# A nanobody against a Flavobacterium LTXXQ motif family protein

The target is an LTXXQ motif family protein from Flavobacterium.

Target sequence: MKKLIAVVTLVLAFSVSAQAQDKKSNFNDAAQKDVAALIEKVTIDQTLKQDMYTLMVSKHEMLAAAKSPADKQKVSDMIEHKILSGVSKEQRKVLTDNPALLKQLSH

Starting nanobody, numbered sequentially along the chain: EVQLVESGGGLVQPGRSLTLSCAASGFTVSNSTLGWYRQAPGKQRELVAAIFDDVTYYADSVKGRFTISRDNAKNSIYLQMNSLRPEDTALYYCAAWPRDGIRLYWGQGTQVTVSS

A model of the two together, with the target as the first chain:
Amino acid sequence: MKKLIAVVTLVLAFSVSAQAQDKKSNFNDAAQKDVAALIEKVTIDQTLKQDMYTLMVSKHEMLAAAKSPADKQKVSDMIEHKILSGVSKEQRKVLTDNPALLKQLSH
Amino acid sequence: EVQLVESGGGLVQPGRSLTLSCAASGFTVSNSTLGWYRQAPGKQRELVAAIFDDVTYYADSVKGRFTISRDNAKNSIYLQMNSLRPEDTALYYCAAWPRDGIRLYWGQGTQVTVSS
């Protein structure tokens, strides 16, 4: 119940205008591509897939809102940390063995 | 074991102020993405305010009246609600993405009722 309310709503919340809503559709498409790339290399369950999709939408949203290269780097570092700390040891190894994928997911 | 516990809701008269608090445990608020949401009866849950690093967001309906803040020493998030209106009546939720992990977490909500 509480879990079901949550995920999509927070992502929409970082969209602050009508233009942000149009950008939101583009962020969803980019996040779907990110998750597709992930599942090609890494075995994940449905819960992790949904959480990862939500994180990828938020990543794209935050990167688009960032005003400097330094701020974009802060976002990318934060996202990379979340991914590596939020997956299993086995999944983490696959990601660290595939740096291009990890870069795609964090940038 | 991430937990978010809201408090400070209640019944208040229009024009008054109220401060909501959210005590966080299992993660550090200082480097997290944090938000306050509300859900009025019969409506969808909506974002009220959010904070990440030093960037804040406010819904148009609350700009200039509500302020989100955090206290890193107390590991807590706040929503200062000034000039309350009947349309602010809702169940208010604290929400967070901690620095560690991918999961978004929610509190159980605190009721705010603004009525004469």
């Amino acid at each position: 119940m509480k879990k079901l309310i949550a995920v999509v709503t927070l992502v929409l919340a970082f969209s602050v205008s009508a233009q942000a809503q149009d950008k939101k559709s583009n962020f969803n498409d980019a996040a779907q591509k990110d998750v597709a790339a992930l599942i090609e290399k890494v075995t994940i369950d449905q819960t992790l897939k949904q959480d990862m999709y939500t994180l990828m939408v938020s990543k794209h949203e935050m990167l688009a809102a960032a005003k400097s290269p330094a701020d974009k780097q802060k976002v990318s570092d934060m996202i990379e940390h979340k991914i590596l700390s939020g997956v299993s040891k086995e999944q983490r190894k696959v990601l660290t063995d595939n740096p291009a994928l990890l870069k795609q997911l964090s940038h | 074991e991430v937990q978010l516990v809201e408090s400070g809701g209640g019944l208040v008269q229009p024009g008054r102020s109220l401060t909501l608090s959210c005590a966080a445990s299992g993660f550090t608020v200082s480097n997290s993405t944090l938000g306050w949401y509300r859900q009025a009866p019969g409506k969808q849950r909506e974002l009220v305010a959010a904070i990440f690093d030093d960037v804040t967001y406010y819904a148009d309906s609350v700009k200039g009246r509500f302020t989100i803040s955090r206290d890193n020493a107390k590991n807590s998030i706040y929503l200062q609600m000034n000039s309350l209106r009947p349309e602010d009546t809702a169940l208010y939720y604290c929400a967070a993405w901690p620095r560690d992990g991918i999961r978004l977490y929610w509190g159980q909500g605190t009721q705010v009722t603004v009525s004469s």

Nothing here has been measured; all structures and effects on binding are computed predictions.

## CDR3 and the target helices

The predicted grip of the W97M mutant loosens relative to the starting design, our initial reference. The tryptophan lies against target T54, S58 and K82. Methionine keeps K82 but trades the others for L55, and as the pose shifts, binder I102 leaves target I83 and G86.

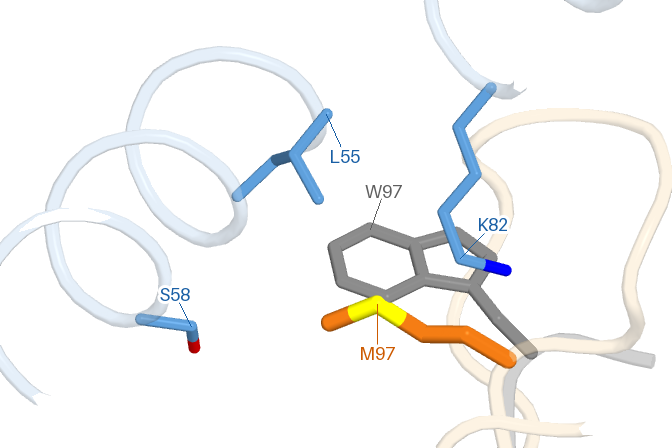
W97M near target L55, S58 and K82, with the old binder laid onto the new pose, the old side chain gray, the new one orange and target residues blue. These views use one predicted model apiece and draw its polar contacts as dashes; only those that persist from model to model count as bonds in the text.

The modeled complex suggests that W97T leaves binding about unchanged. Threonine gives up the ring's packing but hydrogen-bonds to target K82, and the shifted pose lets binder D60 form a salt bridge with target K23. These polar contacts may offset the loss, but the reference keeps W97.

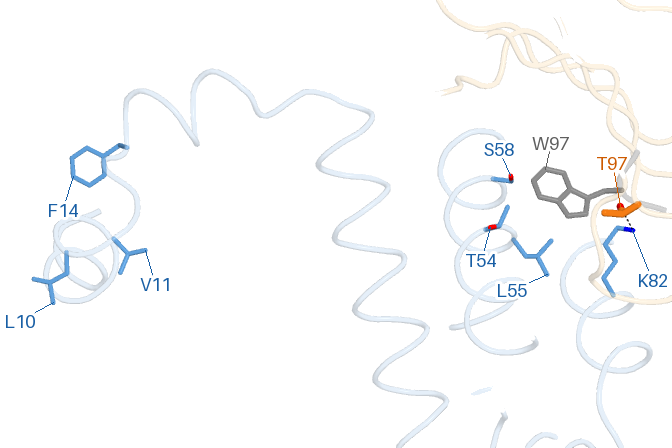
W97T with target T54, L55, S58 and K82.

Taken alone, the L104D mutant is expected to bind less tightly than the reference. The leucine has no stable partner, and aspartate only grazes target T54. The cost may be indirect, since the binder moves and its W97 comes away from target T54 and S58.

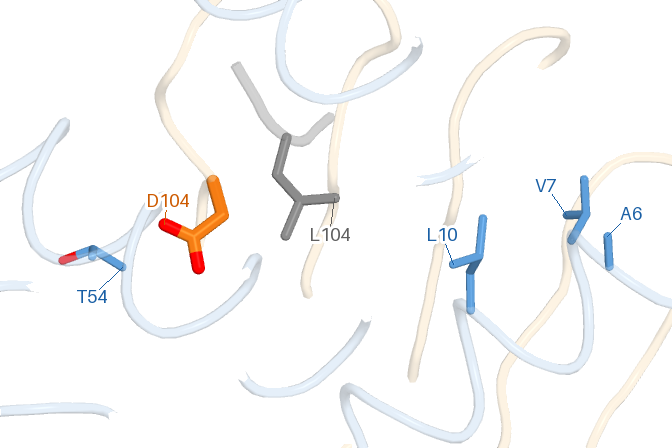
L104D with target A6, V7, L10 and T54.

The I102V mutant gains predicted affinity and becomes the reference. Isoleucine touches target D51, M52, L55, I83 and G86, while valine keeps just M52 and L55. The pose also shifts, bringing binder Y57 onto target M62, so the smaller side chain may let the whole nanobody settle better.

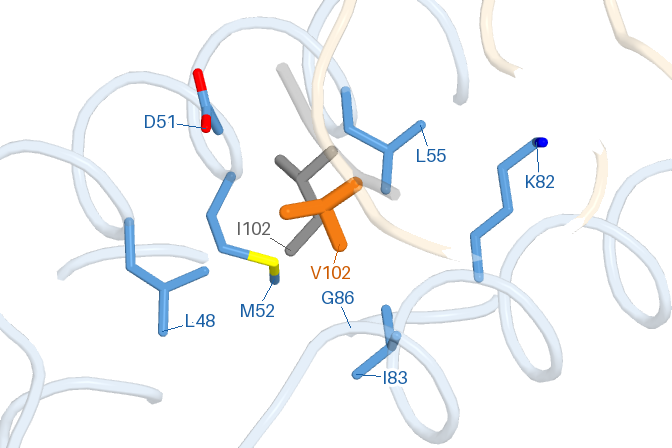
I102V among target D51, M52, L55, I83 and G86.

## Along the helix from target K74 to S85

Computed binding after F52Y, in CDR2, is on par with the reference. Either ring rests on target K74 and M78, and the hydroxyl finds no partner. Binder Y37 loses a hydrogen bond to target S58 and binder Y57 leaves target M62, at no evident cost. F52 stays.

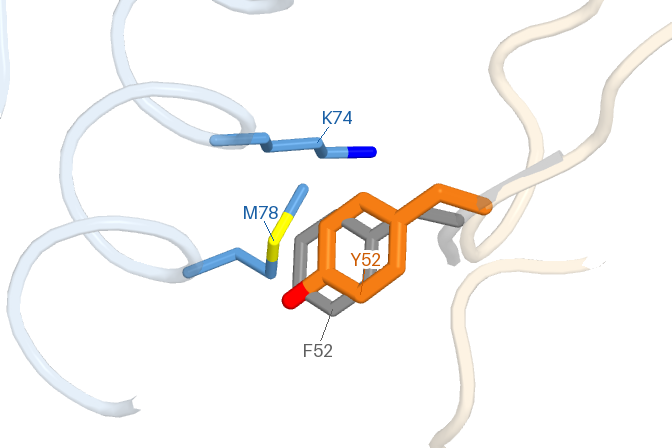
F52Y beside target K74 and M78.

Following G101N, the nanobody is predicted to bind less tightly. Glycine makes a backbone hydrogen bond with target S85, whereas asparagine loses it and merely brushes K82. This turn of CDR3 probably depends on glycine's small size or backbone freedom.

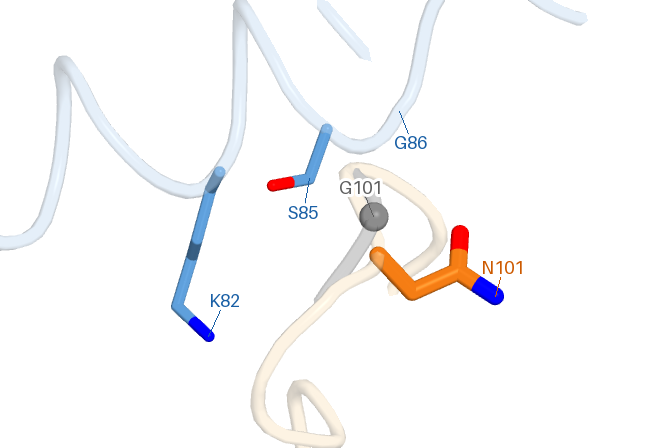
G101N with target K82, S85 and G86.

The modeled grip of the W97T mutant, now made alongside V102, loosens. In this reference the tryptophan spans target T54, L55, S58 and K82, and threonine holds only K82. No new salt bridge appears this time, which may be why an edit tolerated earlier now carries a cost.

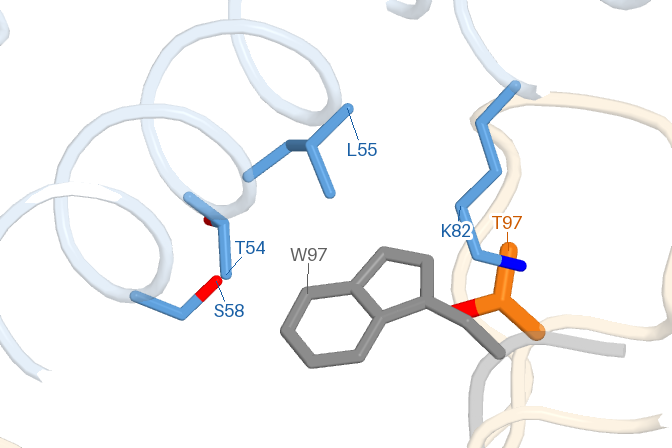
W97T with target T54, L55, S58 and K82.

The modeled complex suggests that W97P greatly weakens binding. The mutant cannot be placed reliably on the target, so there are no new contacts to read. Proline removes the aromatic ring and restricts the backbone, and could well distort CDR3.

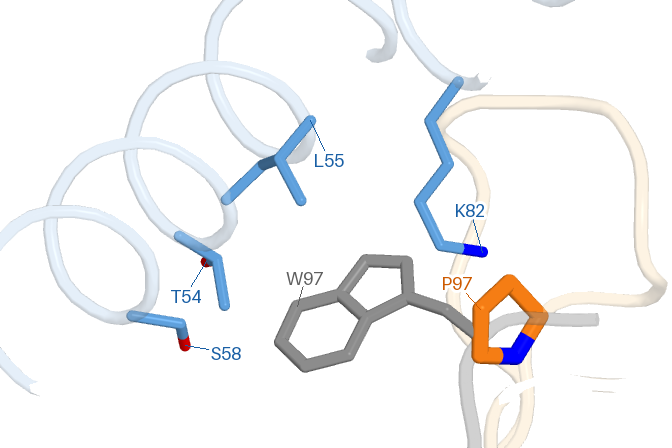
W97P with target T54, L55, S58 and K82.

## CDR2 and the surface around target M62

On its own, Y57F is expected to bind more tightly than the reference, and it is carried forward with I102V. Tyrosine sits against target E61, M62 and A65; phenylalanine leaves E61 and adds A66 and V75. Shedding the hydroxyl plausibly suits this more hydrophobic patch. Elsewhere, binder Q44 and L47 gain hydrogen bonds to target N28 and E61, though binder W97 loses some contact.

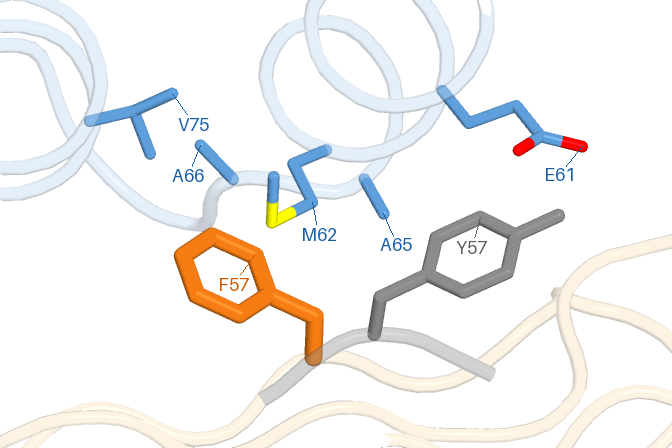
Y57F among target E61, M62, A65, A66 and V75.

The D54E mutant keeps roughly the same predicted affinity and is not retained. Aspartate forms a salt bridge with target K74, while the longer glutamate finds no lasting partner. Either that bridge is worth little, or new packing of binder L47 against target M62 compensates.

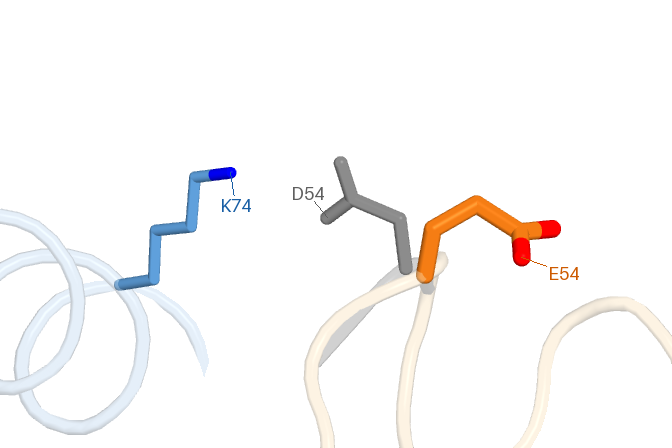
D54E near target K74.

Predicted binding after F57W is far worse than that of the reference. The ring abandons target M62, A65, A66 and V75 for V11, and binder F52 loses target K74. The indole seems too bulky for the site that phenylalanine occupies.

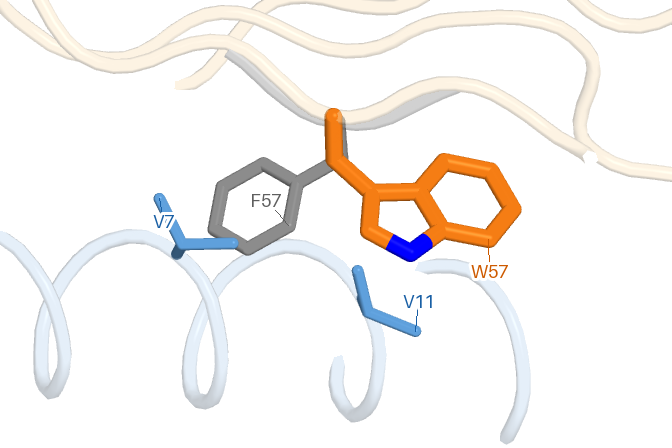
F57W near target V7 and V11, with the old binder laid onto the new pose.

Following A50E, the nanobody is predicted to bind much more tightly, and this edit joins the reference. Alanine hardly reaches target M62, whereas glutamate lies along it and hydrogen-bonds to S58, a partner that binder Y37 gives up. Binder V55 also closes onto target M62 and A65. These gains apparently outweigh both the nearby negative charge of target E61 and the loss of the hydrogen bonds from binder Q44 and L47.

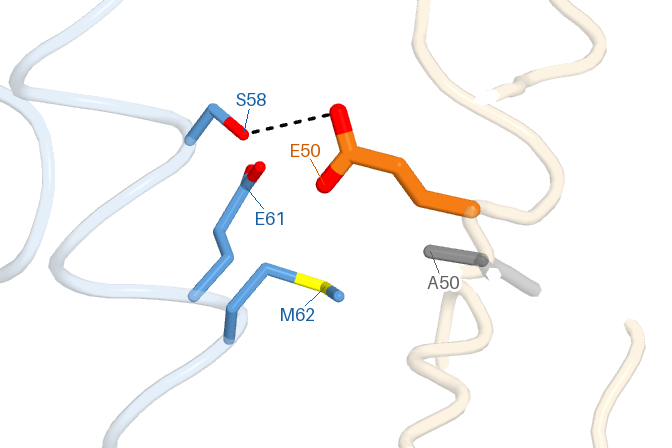
A50E with target S58, E61 and M62.

The computed grip of the V55I mutant neither tightens nor loosens, so valine stays. Both side chains touch target M62, A65, A66 and D71, and the extra carbon reaches nothing new.

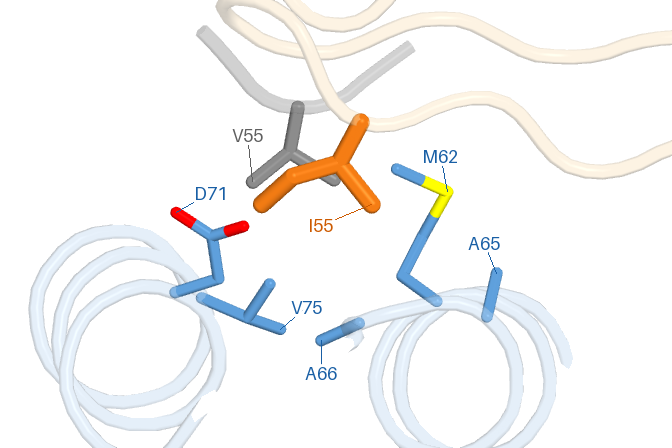
V55I among target M62, A65, A66, D71 and V75.

The modeled complex suggests that D53Q makes little difference to binding, and the reference is unchanged. Aspartate pairs with target K74 but also sits near the acidic D71. Glutamine only skims K74, so the lost attraction and the relieved repulsion may cancel.

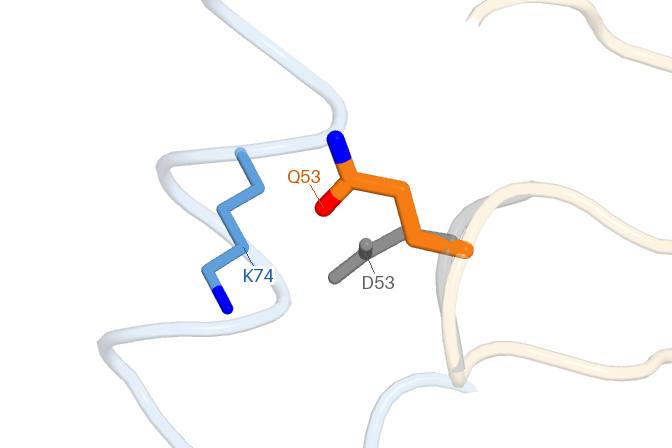
D53Q near target K74.

Taken alone, the E50Q mutant is expected to bind about as tightly as the reference, which keeps E50. Glutamine preserves the hydrogen bond to target S58 and the packing against M62, and replaces the repulsion from E61 with a hydrogen bond. Reach and a polar tip thus seem to matter more than charge.

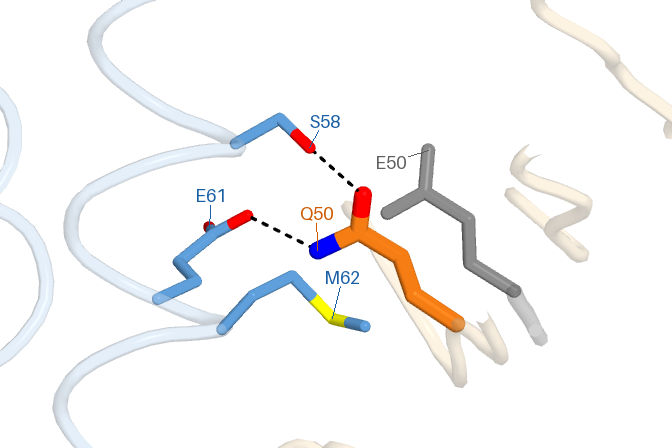
E50Q with target S58, E61 and M62.

## Where CDR3 and CDR2 meet target S58

The W97L mutant loses predicted affinity. Tryptophan's packing across target T54, L55, S58 and K82 gives way to just a backbone hydrogen bond with K82, and binder D100 slips off target S85. Hydrophobicity alone appears not to replace the broad, flat ring.

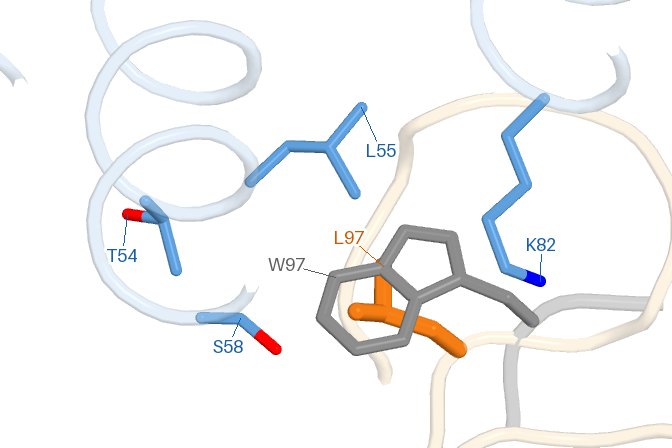
W97L with target T54, L55, S58 and K82.

Computed binding after W97K is far worse than that of the reference. No trustworthy pose emerges, so contacts cannot explain the result. One plausible reading is that lysine both forfeits the ring's packing and brings a positive charge close to target K82.

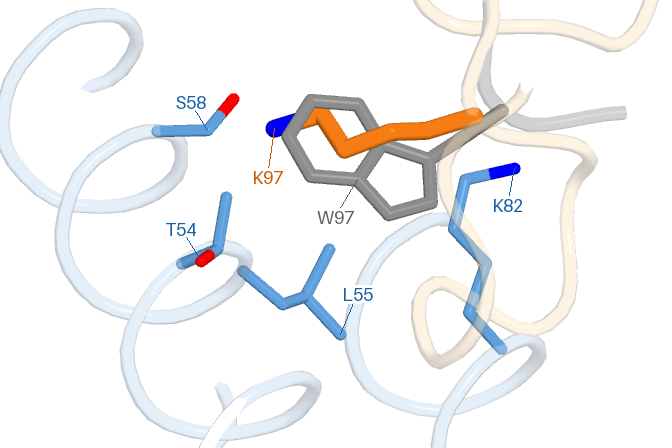
W97K laid onto the earlier design's pose, with target T54, L55, S58 and K82.

Following W97E, the nanobody is predicted to bind much less tightly. Glutamate makes a backbone hydrogen bond with target K82 but no salt bridge, and the ring's packing is gone. Binder R99 and D100 also lose contacts with target K82 and S85, respectively. With either charge faring badly, the site probably penalizes burying a charged group.

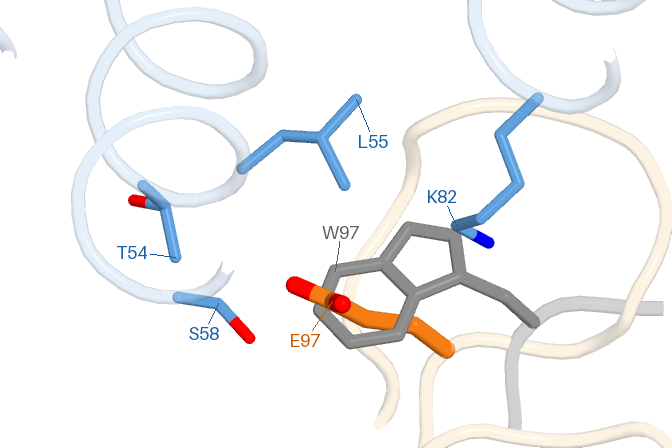
W97E with target T54, L55, S58 and K82.

The predicted grip of the E50V mutant loosens. Valine still meets target M62 but cannot hydrogen-bond to S58, which returns to binder Y37. Binder V55 leaves target M62, and binder D53 loses its salt bridge with target K74. Like alanine, valine lacks the long polar side chain that this position seems to favor.

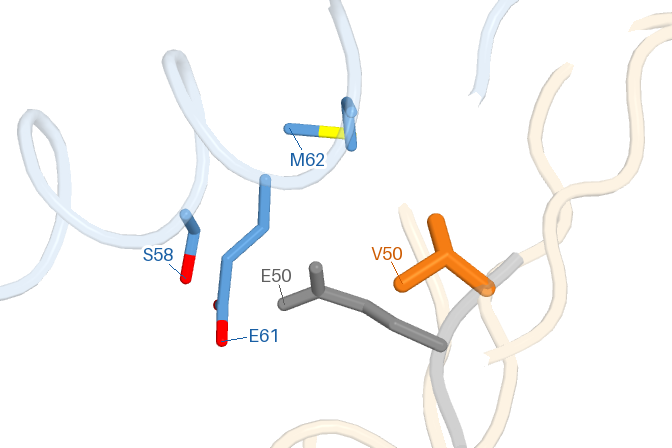
E50V with target S58, E61 and M62.

## What this target wants from a binder

The best design overall carries A50E, Y57F and I102V, and is predicted to bind far better than the start, through a confidently modeled interface.

Final sequence: EVQLVESGGGLVQPGRSLTLSCAASGFTVSNSTLGWYRQAPGKQRELVAEIFDDVTFYADSVKGRFTISRDNAKNSIYLQMNSLRPEDTALYYCAAWPRDGVRLYWGQGTQVTVSS

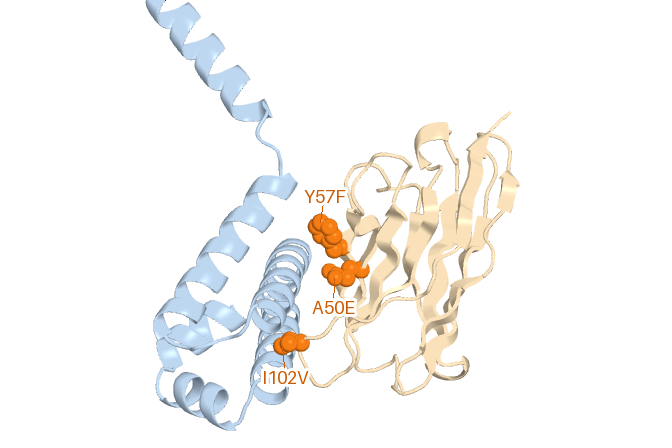
The whole final complex, with the target pale blue, the binder pale orange and the side chains that differ from the start as orange spheres.

The predictions favor a binder that covers the target's helices with both CDR3 and CDR2. In CDR3, they favor tryptophan at 97 to bridge target T54, L55, S58 and K82, glycine at 101 against target S85, and a compact valine at 102 by target M52 and L55. Binder P98, R99 and D100 add hydrogen bonds around target H81 and K82, though none of them is varied here.

In CDR2, they favor glutamate or glutamine at 50 to reach target S58 and M62, and phenylalanine at 57, which in the final complex rests against target F27, E61 and A65. Either phenylalanine or tyrosine serves at 52, over target K74 and M78, and binder positions 53, 54 and 55 tolerate the modest edits tried.

The predictions argue most strongly against a charge or proline at binder position 97 and tryptophan at 57. They also disfavor methionine or leucine at 97, threonine there once V102 is present, small nonpolar residues at 50, asparagine at 101 and aspartate at 104.